User: Which surface of the target does this antibody Fv cover? The target is 50S ribosomal protein L29 from Candidatus Woykebacteria, or possibly one domain of it.

Target sequence: MQLPDSLDETKRLIKANREEFRIIEAKLISGKIHPRSPKWRRLEQRKAKLFDHLQGLATHEMELVRLKRIPFSPLDPRQVQVPIAR

Starting Fv: VH: EVQLVESGGGVVQPGRSLRLSCAASGFRIIYEVSHWVRQAPGKGPEWVAVISGSDDETHSADSVKGRFTISRDNSFNTLYLQMNSLGPEDTAVYYCARGRLGVFDDLFDSPLEFWGQGTLVTVSS VL: QSVLTQPPSVSGAPGQRVTISCTGSSSYLGEENDVHWYQQLPGRAPKLLIFDDEFRLSGVPDRFSGSKSGTSASLAITGLQTEDEAYYYCQSDSGRLYQTVFGGGTKVTVL

Predicted structure:
Amino acid sequence: MQLPDSLDETKRLIKANREEFRIIEAKLISGKIHPRSPKWRRLEQRKAKLFDHLQGLATHEMELVRLKRIPFSPLDPRQVQVPIAR
Amino acid sequence: EVQLVESGGGVVQPGRSLRLSCAASGFRIIYEVSHWVRQAPGKGPEWVAVISGSDDETHSADSVKGRFTISRDNSFNTLYLQMNSLGPEDTAVYYCARGRLGVFDDLFDSPLEFWGQGTLVTVSS
Amino acid sequence: QSVLTQPPSVSGAPGQRVTISCTGSSSYLGEENDVHWYQQLPGRAPKLLIFDDEFRLSGVPDRFSGSKSGTSASLAITGLQTEDEAYYYCQSDSGRLYQTVFGGGTKVTVL
Repeated sequence: MQLPDSLDETKRLIKANREEFRIIEAKLISGKIHPRSPKWRRLEQRKAKLFDHLQGLATHEMELVRLKRIPFSPLDPRQVQVPIAR
Repeated sequence: EVQLVESGGGVVQPGRSLRLSCAASGFRIIYEVSHWVRQAPGKGPEWVAVISGSDDETHSADSVKGRFTISRDNSFNTLYLQMNSLGPEDTAVYYCARGRLGVFDDLFDSPLEFWGQGTLVTVSS
Repeated sequence: QSVLTQPPSVSGAPGQRVTISCTGSSSYLGEENDVHWYQQLPGRAPKLLIFDDEFRLSGVPDRFSGSKSGTSASLAITGLQTEDEAYYYCQSDSGRLYQTVFGGGTKVTVL
């Protein structure tokens, strides 16, 4: 999975993937889809893929938050900085 | 705010080619399933083509297969439709559209949540 | 003719209920297909209202509802309002991978 450079895009993807996960769960509970039908299997596979993506995005979000919290310069009397990785 | 802006429409003669562009903002198209949909005057929408969010898998409608190609440039966040061998039946407003967010390489999500305002293509002799 | 069939028009007075049908063969409107509904105002792009048969998109009033049974889907508008006057389209996946089809549309007229 290709991960975004920005925290805002990462948060957007997390929110959207969580919403899709909840929608799939609602469909699977509804009783309207026959268990082990092709549609049921596709929804189960999609749910599992969304779970894996959400774990990767959550880890990535935490990493982006950590990088933004690092101060810019130790020479600024109001801040402590470290070099920003590119 | 999600925006999609189509361009490149116009009046062309039968047999000619045209390339449409769709500039996306507010999201990265590499993470979304993207579509072209057209609507002839007085008719319902007709799906034209789709490109996946991650592996650039493409599919197109039988009516345009072999003539139209969907593609994108992720660095410019722009979707394209190359239209060759145009005929009068291709006259329509062309929309780019984004499906709902899902898994990146999944094309199950056909509901189109976001649409551009469209660009008119007229094929006239 | 569209593979999804909608009535050309329906009408109702303000406050009434109208329904719009969408029918097709089982390869377009069967158990394996999801149906979506769009509103299109004059001169505007279509706007998604209902996806996956019955799920309302955020911001869509709850007077809009969708359902599917057999090879038929339906959009219902209760408490009809003048701004509901528009064209409405159903959409379904074809029986083919990654392909989708739209109905020919229904004009809703508010009397």

Model: It covers a mostly helical surface rich in lysine and arginine. The heavy chain lies over the target's N-terminal region, including Arg12 and Leu13, and reaches across to Arg46 and Leu50. The light chain covers target Ile23, Lys27, Lys32, Lys39 and Arg42. Numbering is sequential along each chain rather than by an antibody scheme. All structures and outcomes here are predictions from a model, untested by experiment.

User: What does light Phe55→Asn do in CDR-L2?

Model: Predicted binding is weaker, so the starting design remains the current lead. The phenylalanine rests against target Ile23 and Lys27, whereas asparagine hardly reaches either. A small polar amide is probably a poor replacement for a ring covering isoleucine and the hydrocarbon stem of lysine.

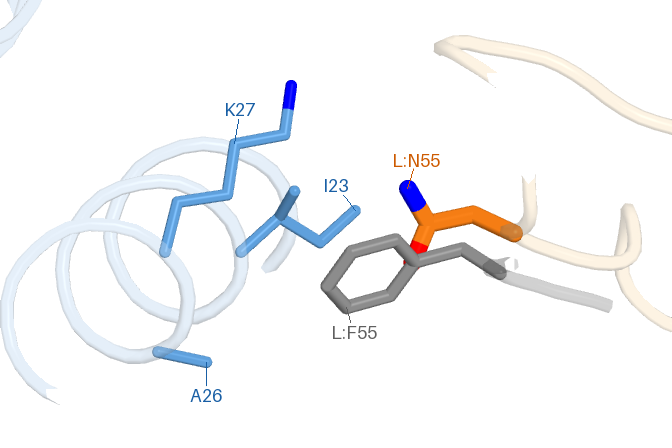
Light Phe55→Asn beside target Ile23, Ala26 and Lys27, with the old side chain gray, the new one orange and target residues blue. Only one of the repeated predictions is pictured each time, with dashes for its possible hydrogen bonds; some don't hold up in repeat predictions, and the text doesn't count them.

User: How about heavy Phe108→Tyr in CDR-H3?

Model: Expected affinity is about the same, and the substitution is not kept. Phenylalanine has no consistent target contact, while tyrosine lies against target Arg46. That and a few gains elsewhere bring no net benefit in a mutant where heavy Tyr31 also loses touch with target Glu9.

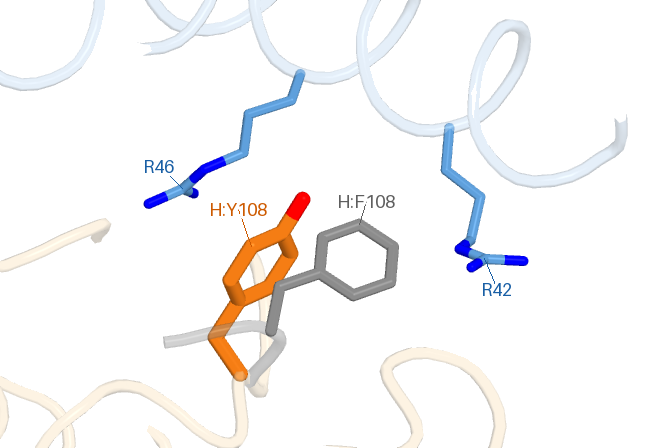
Heavy Phe108→Tyr with target Arg42 and Arg46.

User: And heavy Phe104→Met, in the same loop?

Model: This mutant matches the current lead in silico and is set aside. The ring touches target Met1 and Leu13, while the flexible methionine settles against target His53. Heavy Val103 also loses its contact with target Arg46. Neither arrangement appears to be preferred.

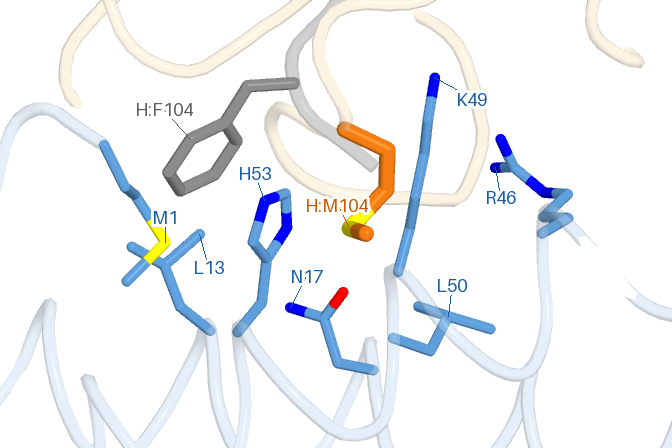
Heavy Phe104→Met among target residues including Met1, Leu13 and His53.

User: What happens with heavy Asp109→Asn, also in CDR-H3?

Model: Predicted binding is essentially unchanged, so aspartate stays. Neither residue holds a steady contact with the target in this comparison, which may be why removing the negative charge matters so little.

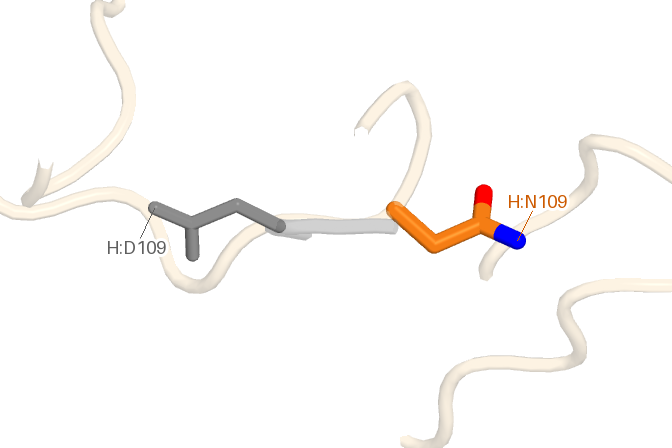
Heavy Asp109→Asn, with the old binder laid onto the new pose and no target residue near enough to draw.

User: How does heavy Leu101→Ala in CDR-H3 fare?

Model: It is expected to enhance affinity, and this mutant becomes the current lead. Leucine sits against target Ala16, whereas alanine only grazes target Glu20. The new contacts appear in CDR-H1, where heavy Phe27 and Glu32 now press against target Arg12. One plausible reading is that trimming a bulky side chain lets the neighboring loop settle closer to the helix.

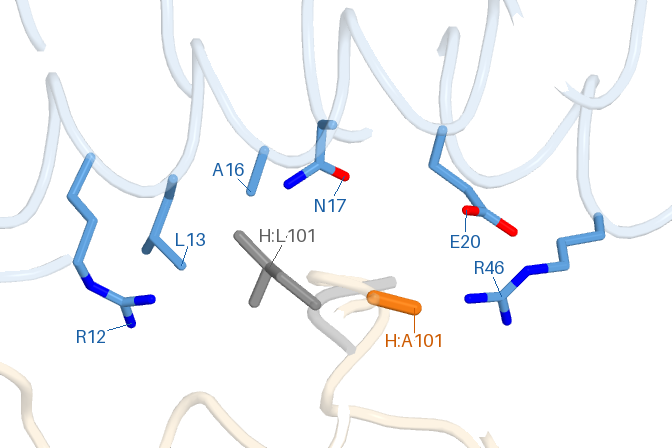
Heavy Leu101→Ala with nearby target residues including Arg12, Ala16 and Glu20.

User: What about light Gly95→Arg in CDR-L3?

Model: The mutant outperforms the current lead in silico and replaces it, carrying heavy Ala101 along. Glycine has no lasting target contact, but arginine lies against target Arg42. Although both are positive, arginines can stack their flat guanidinium groups, and the salt bridge from light Glu32 to target Arg42 may ease the repulsion.

Some contacts go: heavy Glu32 no longer presses on target Arg12, heavy Val103 leaves target Leu50, and heavy Arg100 loses a salt bridge to target Glu19. The new packing apparently outweighs these losses.

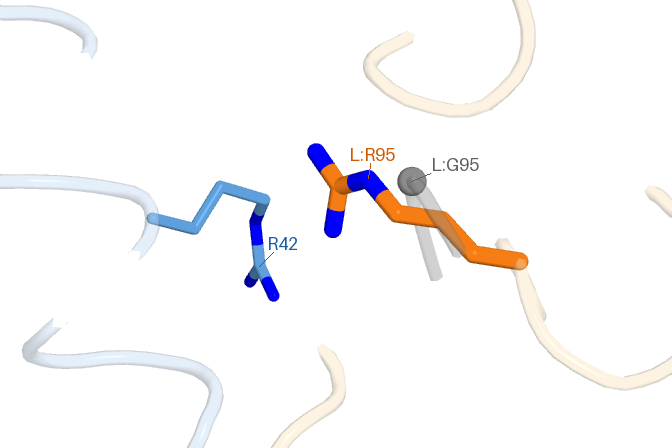
Light Gly95→Arg beside target Arg42.

User: What is the effect of heavy Val103→Phe in CDR-H3?

Model: Predicted affinity holds level, so valine is retained. In the current lead it only brushes target Glu20 and Arg46. Phenylalanine reaches target Arg46, Lys49 and Leu50, and heavy Arg100 gains a salt bridge to target Glu20. The contacts do not explain why these additions bring no benefit.

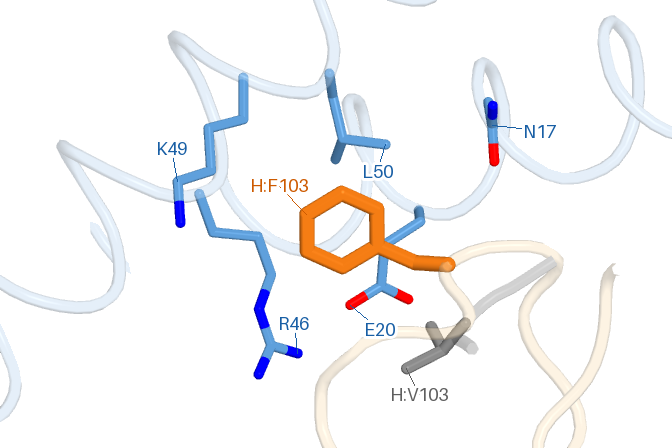
Heavy Val103→Phe with target residues including Glu20, Arg46, Lys49 and Leu50.

User: And heavy Ser54→Asn in CDR-H2?

Model: The two perform alike in silico, and the current lead stands. Neither small polar side chain engages the target consistently, and no contacts change elsewhere, suggesting that this position lies at the margin of the interface.

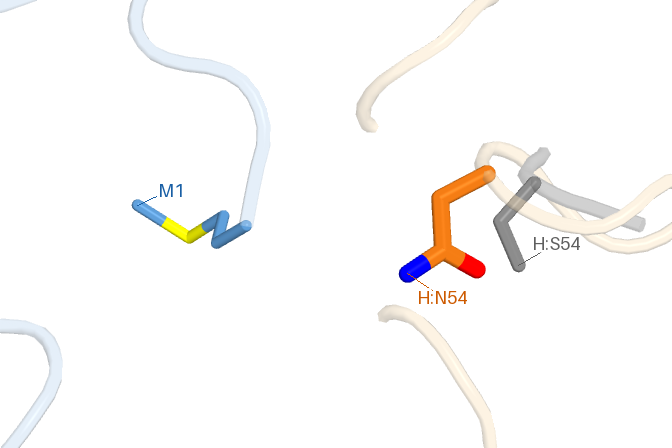
Heavy Ser54→Asn with target Met1.

User: What does light Asp34→Gln do in CDR-L1?

Model: It is expected to reduce affinity and is not carried forward. Aspartate forms salt bridges with both Lys27 and Lys39 of the target. Glutamine still touches Lys39, but its neutral amide cannot balance either charge. That loss is the likely cause, and a new bridge from heavy Arg100 to target Glu20 does not make up for it.

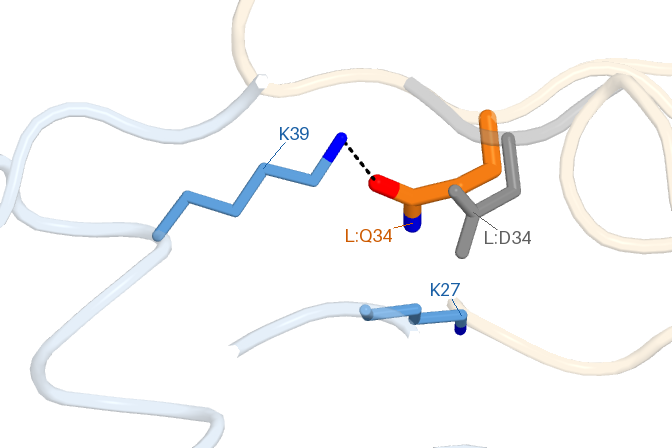
Light Asp34→Gln with target Lys27 and Lys39.

User: How about light Asp52→Arg in CDR-L2?

Model: This mutant underperforms in silico, so aspartate stays. The aspartate lies against target Lys27 and pairs with its charge. Arginine instead bridges to target Glu20 and makes a backbone hydrogen bond with Lys27, but also brings positive charge near target Arg46. Even though light Asp53 picks up a salt bridge to Lys27, the rearranged network seems to suit this basic patch less well.

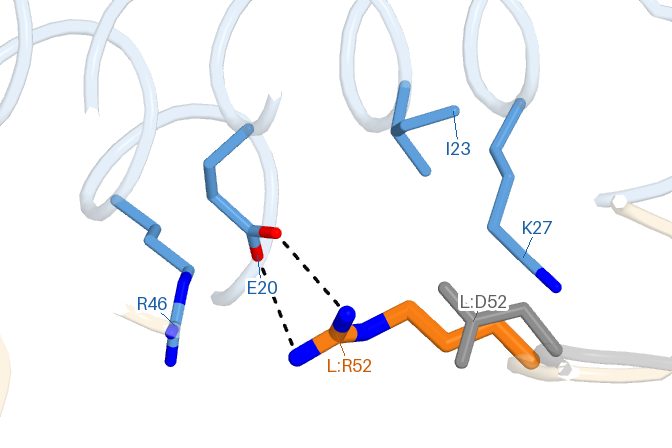
Light Asp52→Arg among target Glu20, Ile23, Lys27 and Arg46.

User: What happens with light Arg95→Thr in CDR-L3?

Model: Predicted binding is weaker, and the current lead keeps its arginine. Threonine gives up the contact with target Arg42 and finds no steady replacement. Since glycine and threonine both lack this contact and both trail arginine, the packing appears to be worth more than the cost of neighboring positive charges.

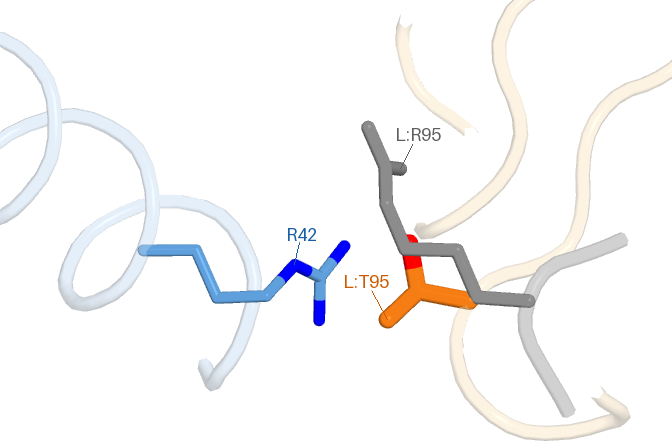
Light Arg95→Thr beside target Arg42.

User: How does heavy Phe104→Trp in CDR-H3 fare?

Model: No real change in affinity is expected, and it is not adopted. Phenylalanine in the current lead touches target Met1, and the larger indole spans both Met1 and His53. Elsewhere, heavy Arg100 bridges to target Glu20 while approaching the like charge of target Arg46, and light Asp34 loses its bridge to target Lys27. These shifts may roughly cancel.

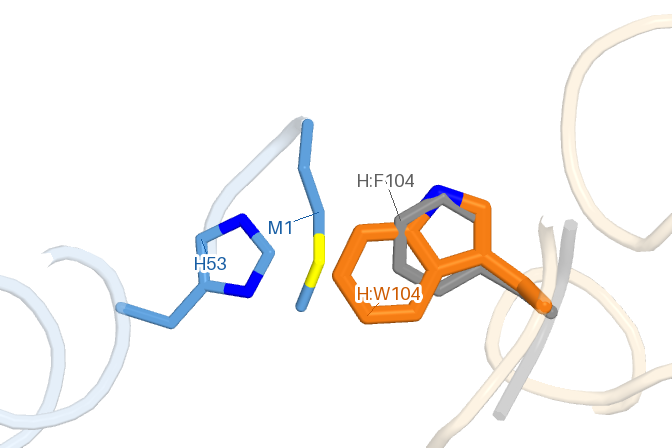
Heavy Phe104→Trp with target Met1 and His53.

User: And light Asp52→Trp in CDR-L2?

Model: This substitution is expected to reduce affinity, so it is dropped. Tryptophan leans on target Ile23 but gives up both the packing and the salt bridge with target Lys27. Arginine and tryptophan each find other contacts here and each fall short, which points to the value of an acid at this position.

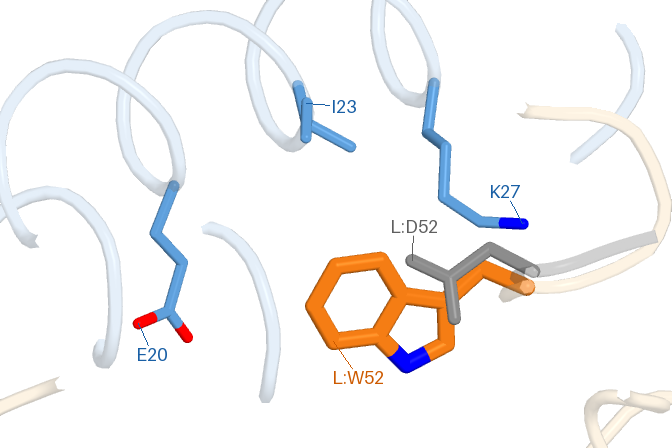
Light Asp52→Trp with target Glu20, Ile23 and Lys27.

User: What about heavy Arg98→Lys, at the base of CDR-H3?

Model: It underperforms the current lead in silico, and arginine is retained. The arginine sits near the like charge of target Arg12, while lysine has no persistent target contact, so the contacts do not account for the result. Arginine might help support the antibody's own loop, but that is conjecture.

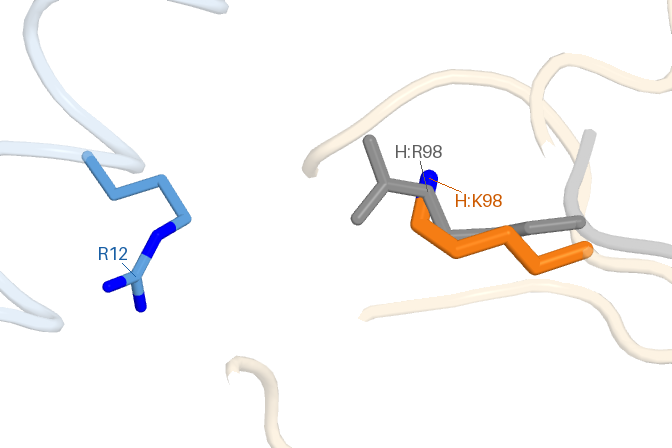
Heavy Arg98→Lys with target Arg12.

User: What is the effect of heavy Phe104→Ser in CDR-H3?

Model: Predicted binding is about as strong as before, and the current lead is unchanged. Serine loses the contact with target Met1 and makes no stable new one. With methionine, tryptophan and serine all comparable to phenylalanine, this side chain probably contributes little.

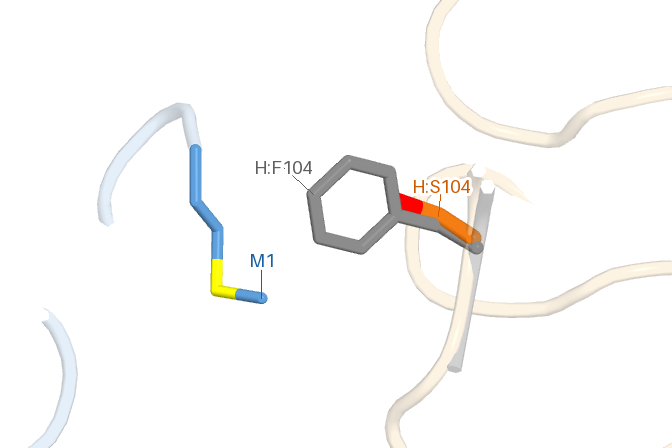
Heavy Phe104→Ser with target Met1.

User: What does heavy Glu32→Gln do in CDR-H1?

Model: Weaker binding is predicted, so glutamate stays. It forms a salt bridge with target Arg12, whereas glutamine, similar in shape but uncharged, has no steady target partner. Heavy Phe27 also comes away from Arg12. New contacts from heavy Ile30 to target Gln2 and heavy Arg100 to target Glu19 do not compensate, suggesting that the charge helps anchor this loop.

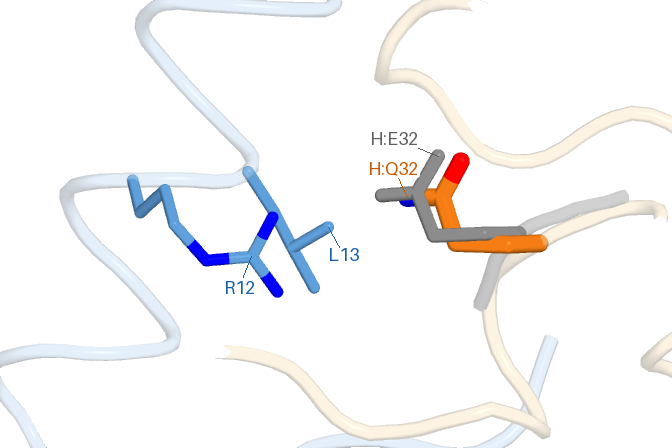
Heavy Glu32→Gln with target Arg12 and Leu13.

User: Which design is best overall?

Model: It is the mutant carrying heavy Leu101→Ala and light Gly95→Arg. Its predicted binding is far stronger than that of the starting design, and its interface is modelled with confidence.

Final Fv: VH: EVQLVESGGGVVQPGRSLRLSCAASGFRIIYEVSHWVRQAPGKGPEWVAVISGSDDETHSADSVKGRFTISRDNSFNTLYLQMNSLGPEDTAVYYCARGRAGVFDDLFDSPLEFWGQGTLVTVSS VL: QSVLTQPPSVSGAPGQRVTISCTGSSSYLGEENDVHWYQQLPGRAPKLLIFDDEFRLSGVPDRFSGSKSGTSASLAITGLQTEDEAYYYCQSDSRRLYQTVFGGGTKVTVL

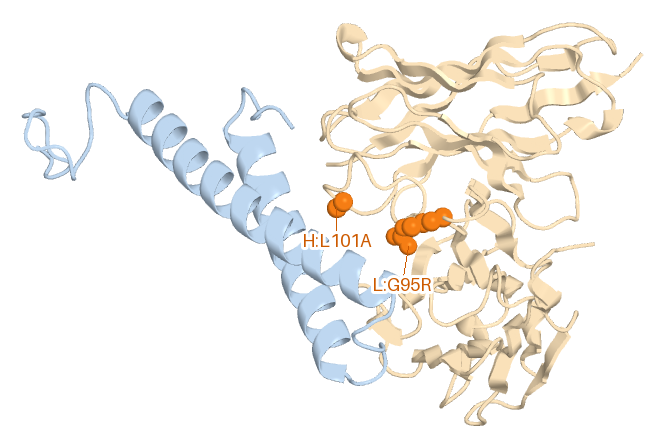
The whole final complex, with the target pale blue, the binder pale orange, and heavy Ala101 and light Arg95 as orange spheres.

User: What does this target want from a binder?

Model: The predictions favor acids facing its basic residues: heavy Glu32 at target Arg12, light Asp34 between target Lys27 and Lys39, and light Asp52 at target Lys27. Light Glu32 and Glu54 make similar pairs with target Arg42 and Lys32, though no mutant probes them.

They also favor a ring over a small amide at light 55, covering target Ile23, Ala26 and Lys27. Light Phe51 and heavy Phe27 and Tyr31 add aromatic contacts whose individual worth is unknown. Alanine is preferred to leucine at heavy 101, and arginine is preferred at light 95 and heavy 98 despite the positive charges nearby.

The changes to avoid, on these predictions, are neutralizing or replacing the three probed acids, removing the ring at light 55, and exchanging an arginine merely because it faces another. Heavy 104 tolerates very different side chains, and extra contacts from heavy 103, 104 or 108 bring no expected gain in affinity.